# Editing a minibinder against NusA

The target was transcription elongation factor NusA from Nitrososphaeria.

Target sequence: MKTPICTFDAKTGILCSMCENKLDTGQISESDVDGSIILTKLAQKNPDIDKMTLISSKEIDDEIILIFKGSDVRTIRSNIKLFELIYKAFKKNIWIVESDSNDRRFLANLFYPIGIDNINFIWLPDGHKLTRVVTDKKINNVKEKTLESIKKISLSLRKIDLITETDM

Starting binder sequence: MSDEEIEDFLELVQEGAETGDATKAKRRYAELVESASEEELEELNELHDRVLMMVFYMIENELDDPERKERYRRFYEQLKN

The two are predicted to dock like this:
Amino acid sequence: MKTPICTFDAKTGILCSMCENKLDTGQISESDVDGSIILTKLAQKNPDIDKMTLISSKEIDDEIILIFKGSDVRTIRSNIKLFELIYKAFKKNIWIVESDSNDRRFLANLFYPIGIDNINFIWLPDGHKLTRVVTDKKINNVKEKTLESIKKISLSLRKIDLITETDM
Amino acid sequence: MSDEEIEDFLELVQEGAETGDATKAKRRYAELVESASEEELEELNELHDRVLMMVFYMIENELDDPERKERYRRFYEQLKN
């Protein structure tokens, strides 16, 4: 498995001088280190995870955003067991997104497994942009807390000011 | 609830979705619920909801084969109830 830190460091949980310097200089974060260790441990039992590339891991208010290579996100989405194994390993709410995505694709990744029916842009008189996301009404029990987290993450990572509505 | 118990449940979910038969997954879930503490019960409810949402997402967004879609849909309806 490829991660922001050396494979040996991710397996042992002990940073070499190179990875420690990257952490000290801000080239990688504490979340990058922690995410790399957790996923590399999981990869030891799961060959599909061992083939993946973690690009980055970010923490926002005790929630973890895992940024994978785009093909790996597709693999995770197509395998219910794989998503749940990753989810359980972190002991926190996780969000799985792909690197190098446009805003529309980023939002689709972030809302997963909540389906998006439509995305619209609304420009306020002062020039401020709101992004309106209409979610699929057939999905039961979408928690307000989940939507609040999505809004916070979108604003933090991409400066996207979201409003959400459920399709009637 | 152990990691192994959750993994066993998820294997039955995967099998059931592919066959269109939620019987084994529902039985295992009921067993987990029966032995669960109050904290574990909330965790199990969240897991159940996520599984339903992921199966639904697969039906609407990932699956192309009509027969496979129908099996996943039958599984979804059984597990939801």
């Amino acid at each position: 498995m490829k991660t922001p830190i050396c494979t040996f460091d991710a397996k042992t949980g002990i940073l070499c001088s190179m990875c420690e310097n990257k952490l000290d200089t801000g080239q990688i974060s504490e979340s990058d280190v922690d995410g790399s260790i957790i996923l590399t441990k999981l990869a030891q039992k799961n060959p599909d995870i061992d083939k993946m590339t973690l690009i980055s891991s970010k923490e926002i208010d005790d929630e973890i955003i895992l940024i994978f290579k785009g093909s790996d996100v597709r693999t995770i989405r197509s395998n219910i067991k794989l998503f749940e194994l990753i989810y359980k390993a972190f002991k926190k709410n996780i969000w799985i997104v792909e690197s190098d995505s446009n805003d529309r694709r980023f939002l689709a990744n972030l809302f997963y497994p909540i389906g998006i029916d439509n995305i619209n842009f609304i420009w306020l008189p002062d020039g401020h942009k709101l992004t309106r996301v209409v979610t699929d009404k057939k999905i039961n029990n979408v928690k307000e807390k989940t939507l609040e987290s999505i809004k916070k993450i979108s604003l933090s990572l991409r400066k996207i000011d979201l409003i959400t509505e459920t399709d009637m | 609830m152990s990691d192994e118990e959750i993994e066993d449940f998820l294997e039955l979910v995967q099998e059931g979705a592919e066959t269109g038969d939620a019987t084994k997954a529902k039985r295992r879930y009921a067993e987990l619920v029966e032995s669960a503490s109050e904290e574990e019960l909330e965790e199990l409810n969240e897991l159940h909801d996520r599984v339903l949402m992921m199966v639904f997402y697969m039906i609407e967004n990932e699956l192309d084969d009509p027969e496979r879609k129908e099996r996943y849909r039958r599984f979804y309806e059984q597990l939801k109830n």

All structures and effects described here were computed, not measured.

## Binder helices 1 and 3

The first mutant, E7→L with F56→V, ranked worse than the starting design, which remained the incumbent. On helix 1, L7 kept the contact with target L85 and added K81. On helix 3, F56 had lain against target K138 and I139, but valine reached only I139, and binder M53 lost target I114. Thinner packing there may have outweighed the gain on helix 1.

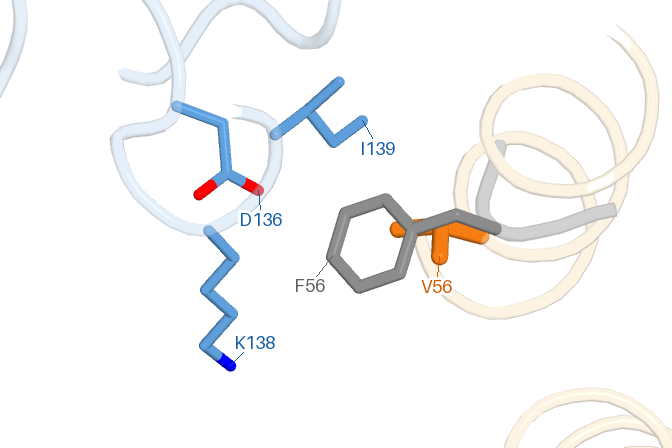
F56→V beside target D136, K138 and I139, with the old side chain gray, the new one orange and target residues blue. These views use one predicted model apiece and draw its polar contacts as dashes; the description keeps to bonds found in a majority of the models.

R50→W with M54→Y, both on helix 3, reduced predicted binding. R50 had formed a salt bridge with target E84 and rested on Y87, while M54 had nestled among target I80, F83, E84, Y112 and P113. The mutant could not be placed reliably, but two bulky rings plausibly fitted poorly where flexible chains had been.

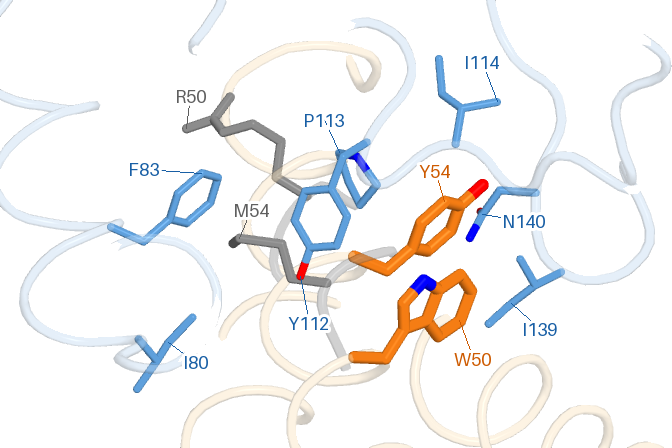
M54→Y and R50→W with target I80, F83, Y112, P113, I114, I139 and N140.

The mutant carrying E7→D and K80→Y underperformed in silico. E7 had touched target L85, whereas binder K80, on helix 4, had no lasting target contact. Aspartate keeps the charge with less reach, but with the new arrangement uncertain, the contacts did not establish a cause.

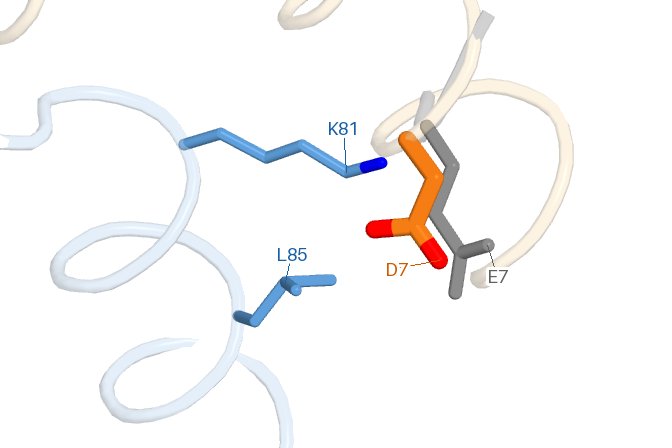
E7→D laid onto the incumbent's pose, near target K81 and L85.

M53→Y with K80→T was predicted to be severely damaging. On helix 3, M53 had fitted against target P113, I114 and I139, a nonpolar patch formed by loops. No dependable pose emerged. A rigid, hydroxyl-bearing ring may have suited that patch less than methionine, although this mutant, like the previous one, also lacked binder K80.

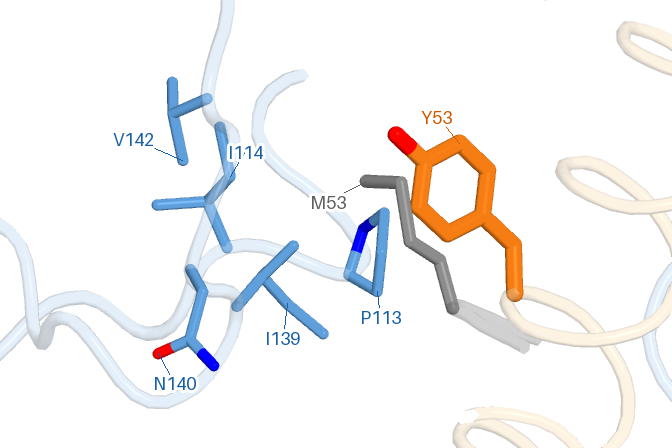
M53→Y among target P113, I114, I139, N140 and V142.

Combining M53→V with Y57→F gave a mutant that ranked far worse. Y57, a helical turn beyond M53, had leaned on target Y112 and P113. Valine is shorter than methionine and less comfortable in a helix, while phenylalanine lacks tyrosine's hydroxyl. Either change could have mattered, and the modelled complex was too uncertain to separate them.

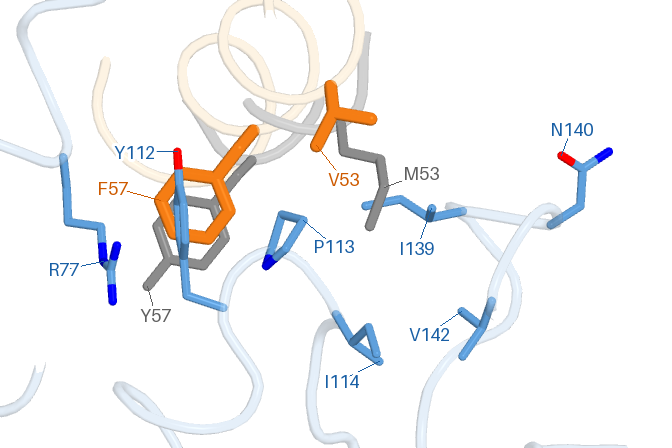
Y57→F and M53→V with target R77, Y112, P113, I114, I139, N140 and V142.

Predicted binding was sharply reduced by K24→E with Y57→L. Binder K24, on helix 2, had made no regular contact with the target, so suspicion fell on removing the aromatic ring from target Y112 and P113. That remained an inference, since the edits came together and the binder's placement was unclear.

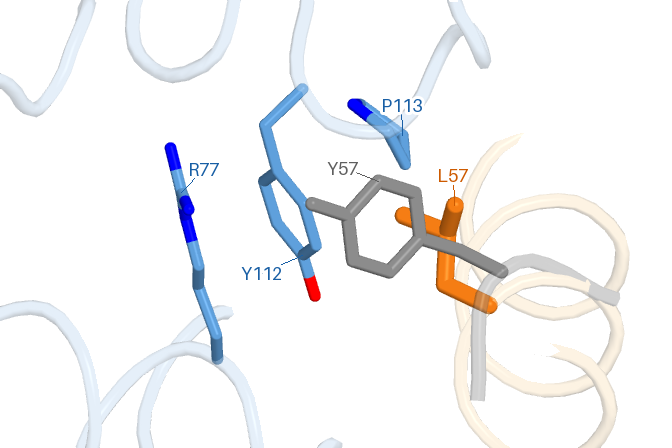
Y57→L superimposed on the incumbent's pose, beside target R77, Y112 and P113.

## Salt bridges to the target helix

D3→E with R50→K ranked worse than the incumbent. D3, on helix 1, had paired with target K88, and R50 with target E84. Both edits preserved charge, yet no trustworthy pose resulted, suggesting that side-chain length or shape mattered too. Lysine, for instance, lacks the flat end that lets arginine make several hydrogen bonds while lying against a ring.

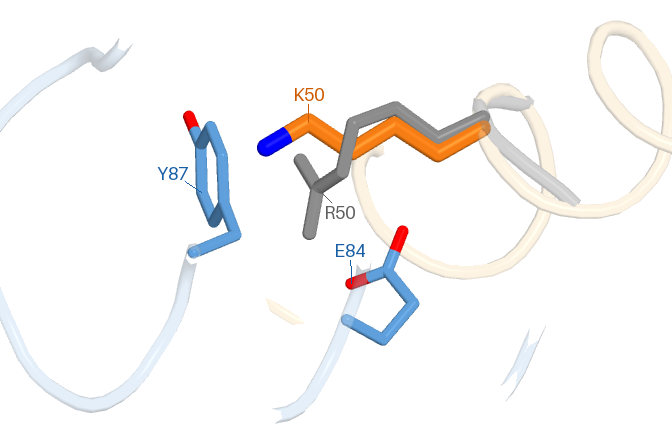
R50→K laid onto the incumbent's pose, with target E84 and Y87.

The pair L47→I and R50→P underperformed badly in silico. Both original helix 3 residues had contacted target E84, and their replacements' contacts could not be determined. Proline cannot make the salt bridge and lacks the backbone hydrogen that a helix needs, so it probably disturbed helix 3 itself.

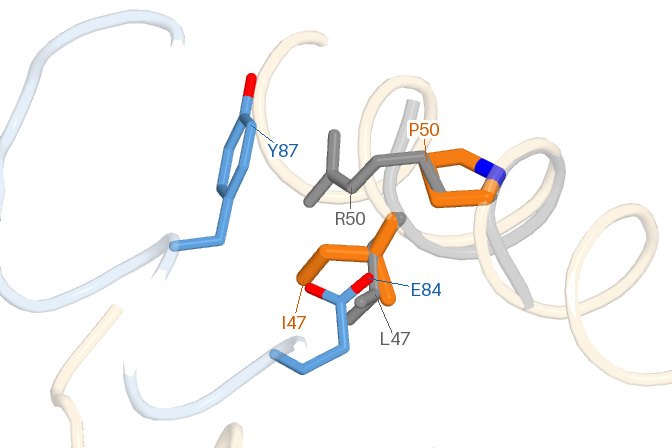
R50→P and L47→I overlaid on the incumbent's pose, near target E84 and Y87.

## Helix 3 and the target loops around G115 and D136

F56→Y with N61→Y improved predicted binding, and this mutant became the incumbent. Y56 preserved the packing on target K138 and I139 and added a hydrogen bond to D136. Where N61 had lacked a steady partner, Y61 lay against target G115 and D136 and hydrogen-bonded to D117 and D136. Binder Y57 also gained target G115. Tyrosine, offering both a broad surface and a donor for acidic groups, appeared to suit this region, though neither edit was tested alone.

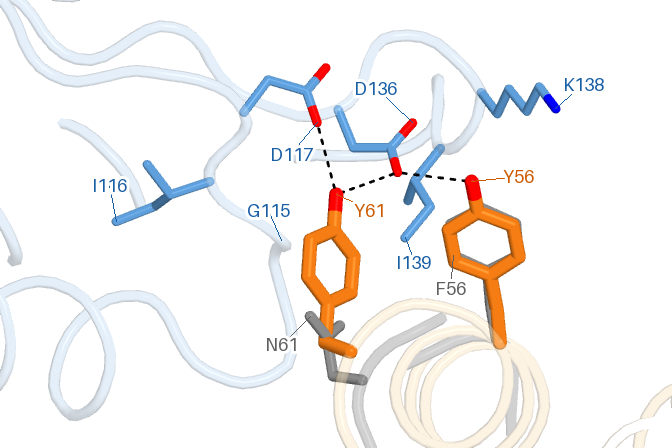
F56→Y and N61→Y with target G115, I116, D117, D136, K138 and I139.

Y56→H with Y61→R left predicted binding essentially unchanged, and the incumbent stayed. H56 retained the hydrogen bond to target D136 and the packing on K138 and I139. R61 still touched target G115, hydrogen-bonded to the backbone of I116 and formed salt bridges with D117 and D136. The acidic site seemed to accept either a neutral donor or a positive charge.

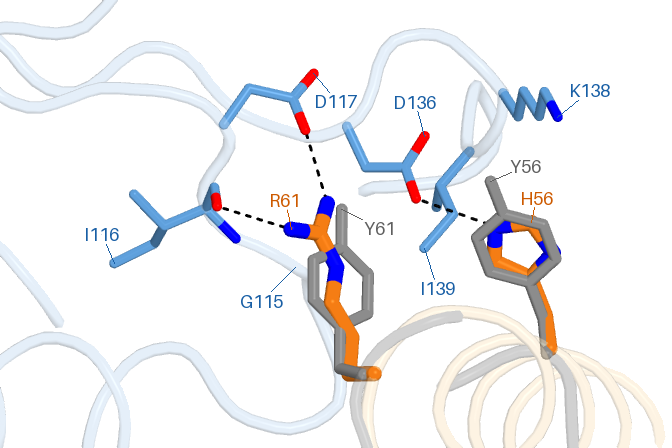
Y61→R and Y56→H beside target G115, I116, D117, D136, K138 and I139.

The mutant with R50→Q and Y61→N ranked far worse. Glutamine still touched target E84 but gave up the salt bridge and the contact with Y87. Restoring asparagine at binder position 61 removed its links to target G115, D117 and D136. Two separate attachments were weakened at once, which probably explained the size of the drop.

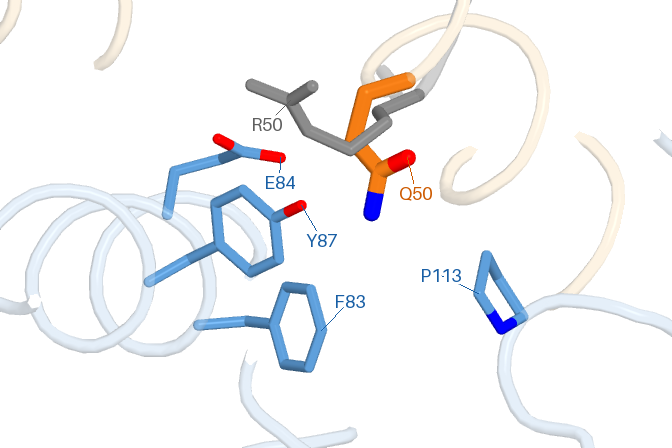
R50→Q near target F83, E84, Y87 and P113.

L47→M with Y56→L outperformed the incumbent in silico, and both edits were carried forward. M47 touched target E84 as leucine had, and binder V51 gained a contact with target I80. L56 lost the hydrogen bond to target D136 and only grazed K138 and I139. The contacts did not readily explain the gain, but that hydrogen bond was evidently dispensable here.

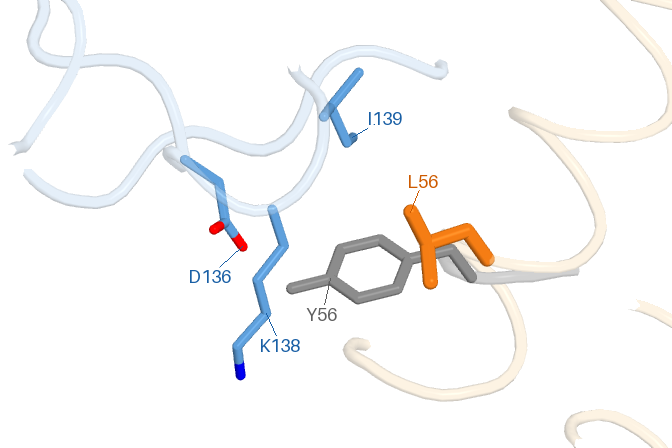
Y56→L beside target D136, K138 and I139.

R50→V with L56→Y was predicted to be highly damaging. Y56 recovered its hydrogen bond to target D136, but V50 merely brushed target E84, without the salt bridge or the Y87 contact. Binder M47, V51 and M54 lost target E84, I80 and Y112, respectively, although binder E11 gained target K81 and binder E46 paired with target K143. Since Y56 had served in an earlier incumbent, losing arginine was the likelier cause.

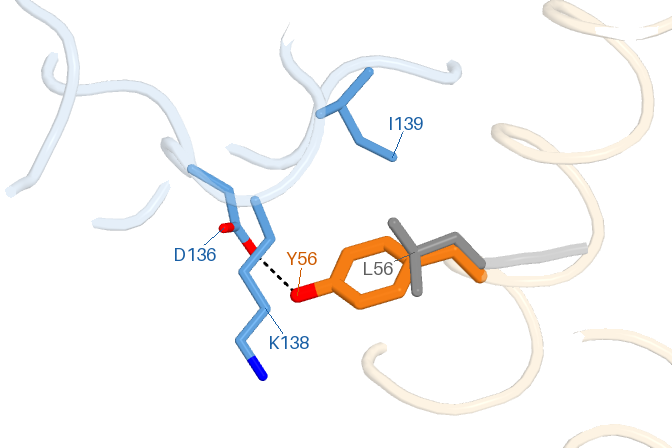
L56→Y with target D136, K138 and I139.

## Around target I80

L10→D with Q14→E, both on helix 1, greatly reduced predicted binding. L10 had lain across target K81, E84 and L85, and Q14 had hydrogen-bonded to the backbone of target I80. The mutant had no reliable pose. Aspartate would replace a nonpolar contact with a negative charge near target E84, and glutamate lacks glutamine's hydrogen-bond donor, so both were plausible liabilities.

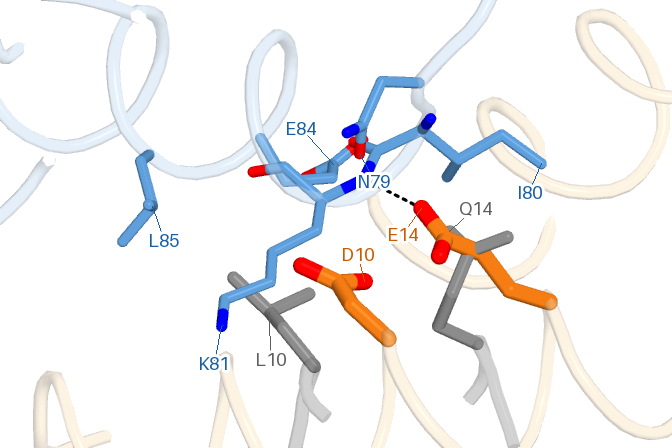
L10→D and Q14→E near target N79, I80, K81, E84 and L85.

With V51→I and E67→A, the mutant ranked better and became the incumbent. On helix 3, V51 had touched only target I80, while isoleucine, one carbon larger, also reached E84. Binder M47 and R50 lost their packing against target E84, though the R50 salt bridge survived. Position 67, on helix 4, had no steady target contact before or after. Fuller packing at 51 was the simplest reading, but alanine might have helped by stabilizing its helix.

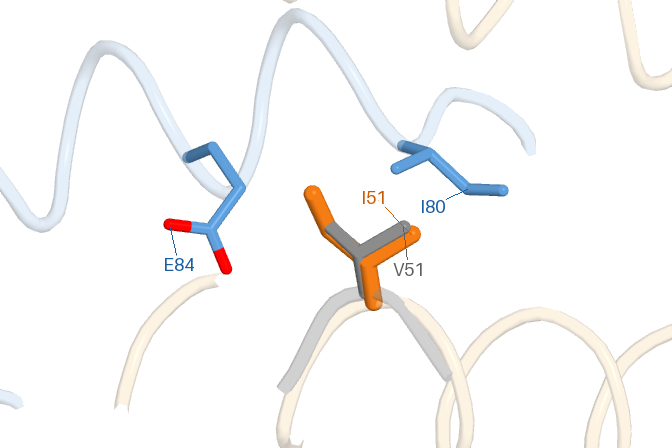
V51→I beside target I80 and E84.

D49→E with Y72→W was predicted to be tolerated, ranking about level with the incumbent, and was not kept. On helix 3, either acid at position 49 only skimmed target N141. W72, on helix 4, reached target I80, whereas tyrosine had had no steady partner. Binder V13 and Y61 gained packing on target I80 and D136, respectively, while binder M53 lost target I114. The added contacts brought no clear benefit.

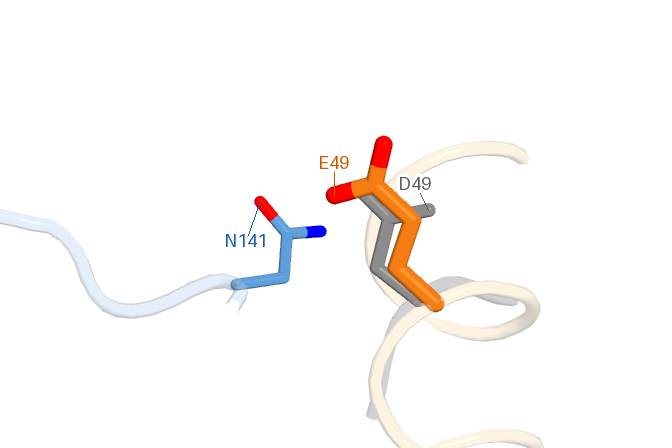
D49→E next to target N141.

## What the target wanted from a binder

The best design carried L47→M, V51→I, F56→L, N61→Y and E67→A. It ranked far better than the start, and its interface was confidently predicted.

Final binder sequence: MSDEEIEDFLELVQEGAETGDATKAKRRYAELVESASEEELEELNEMHDRILMMVLYMIEYELDDPARKERYRRFYEQLKN

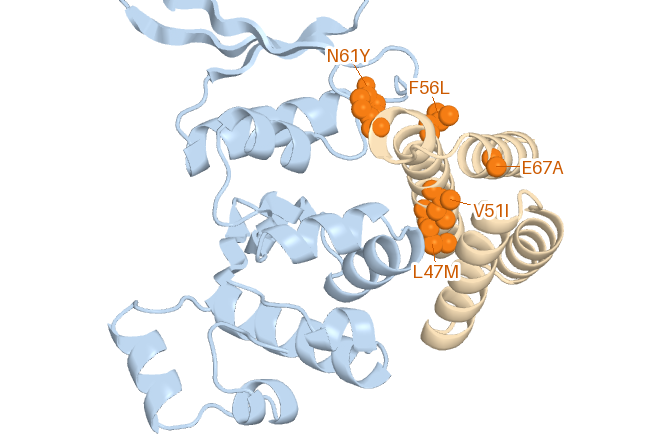
The whole final complex, with the target pale blue, the binder pale orange and side chains that differ from the start as orange spheres.

The predictions favored a nonpolar center on binder helix 3: isoleucine at 51 against target I80 and E84, methionine at 53 against P113, I114 and I139, and methionine at 54 between the target helix and the Y112 loop. Binder Y57 covered that loop and, in the final model, hydrogen-bonded to target R77.

On either side they favored polar attachments: arginine at binder position 50 for target E84 and Y87, and a long hydrogen-bond donor at 61, tyrosine or arginine, near target D136. Position 56 was more permissive, with tyrosine, histidine and leucine all appearing in well-ranked designs. On helix 1, L10 supplied a nonpolar surface and Q14 a hydrogen bond to the target backbone.

The predictions argued against replacing binder R50, even with lysine, against tyrosine at 53 or 54, and against shortening M53, trimming Y57 or placing acids at 10 and 14. Because every mutant carried two edits, each single-position preference remained an inference.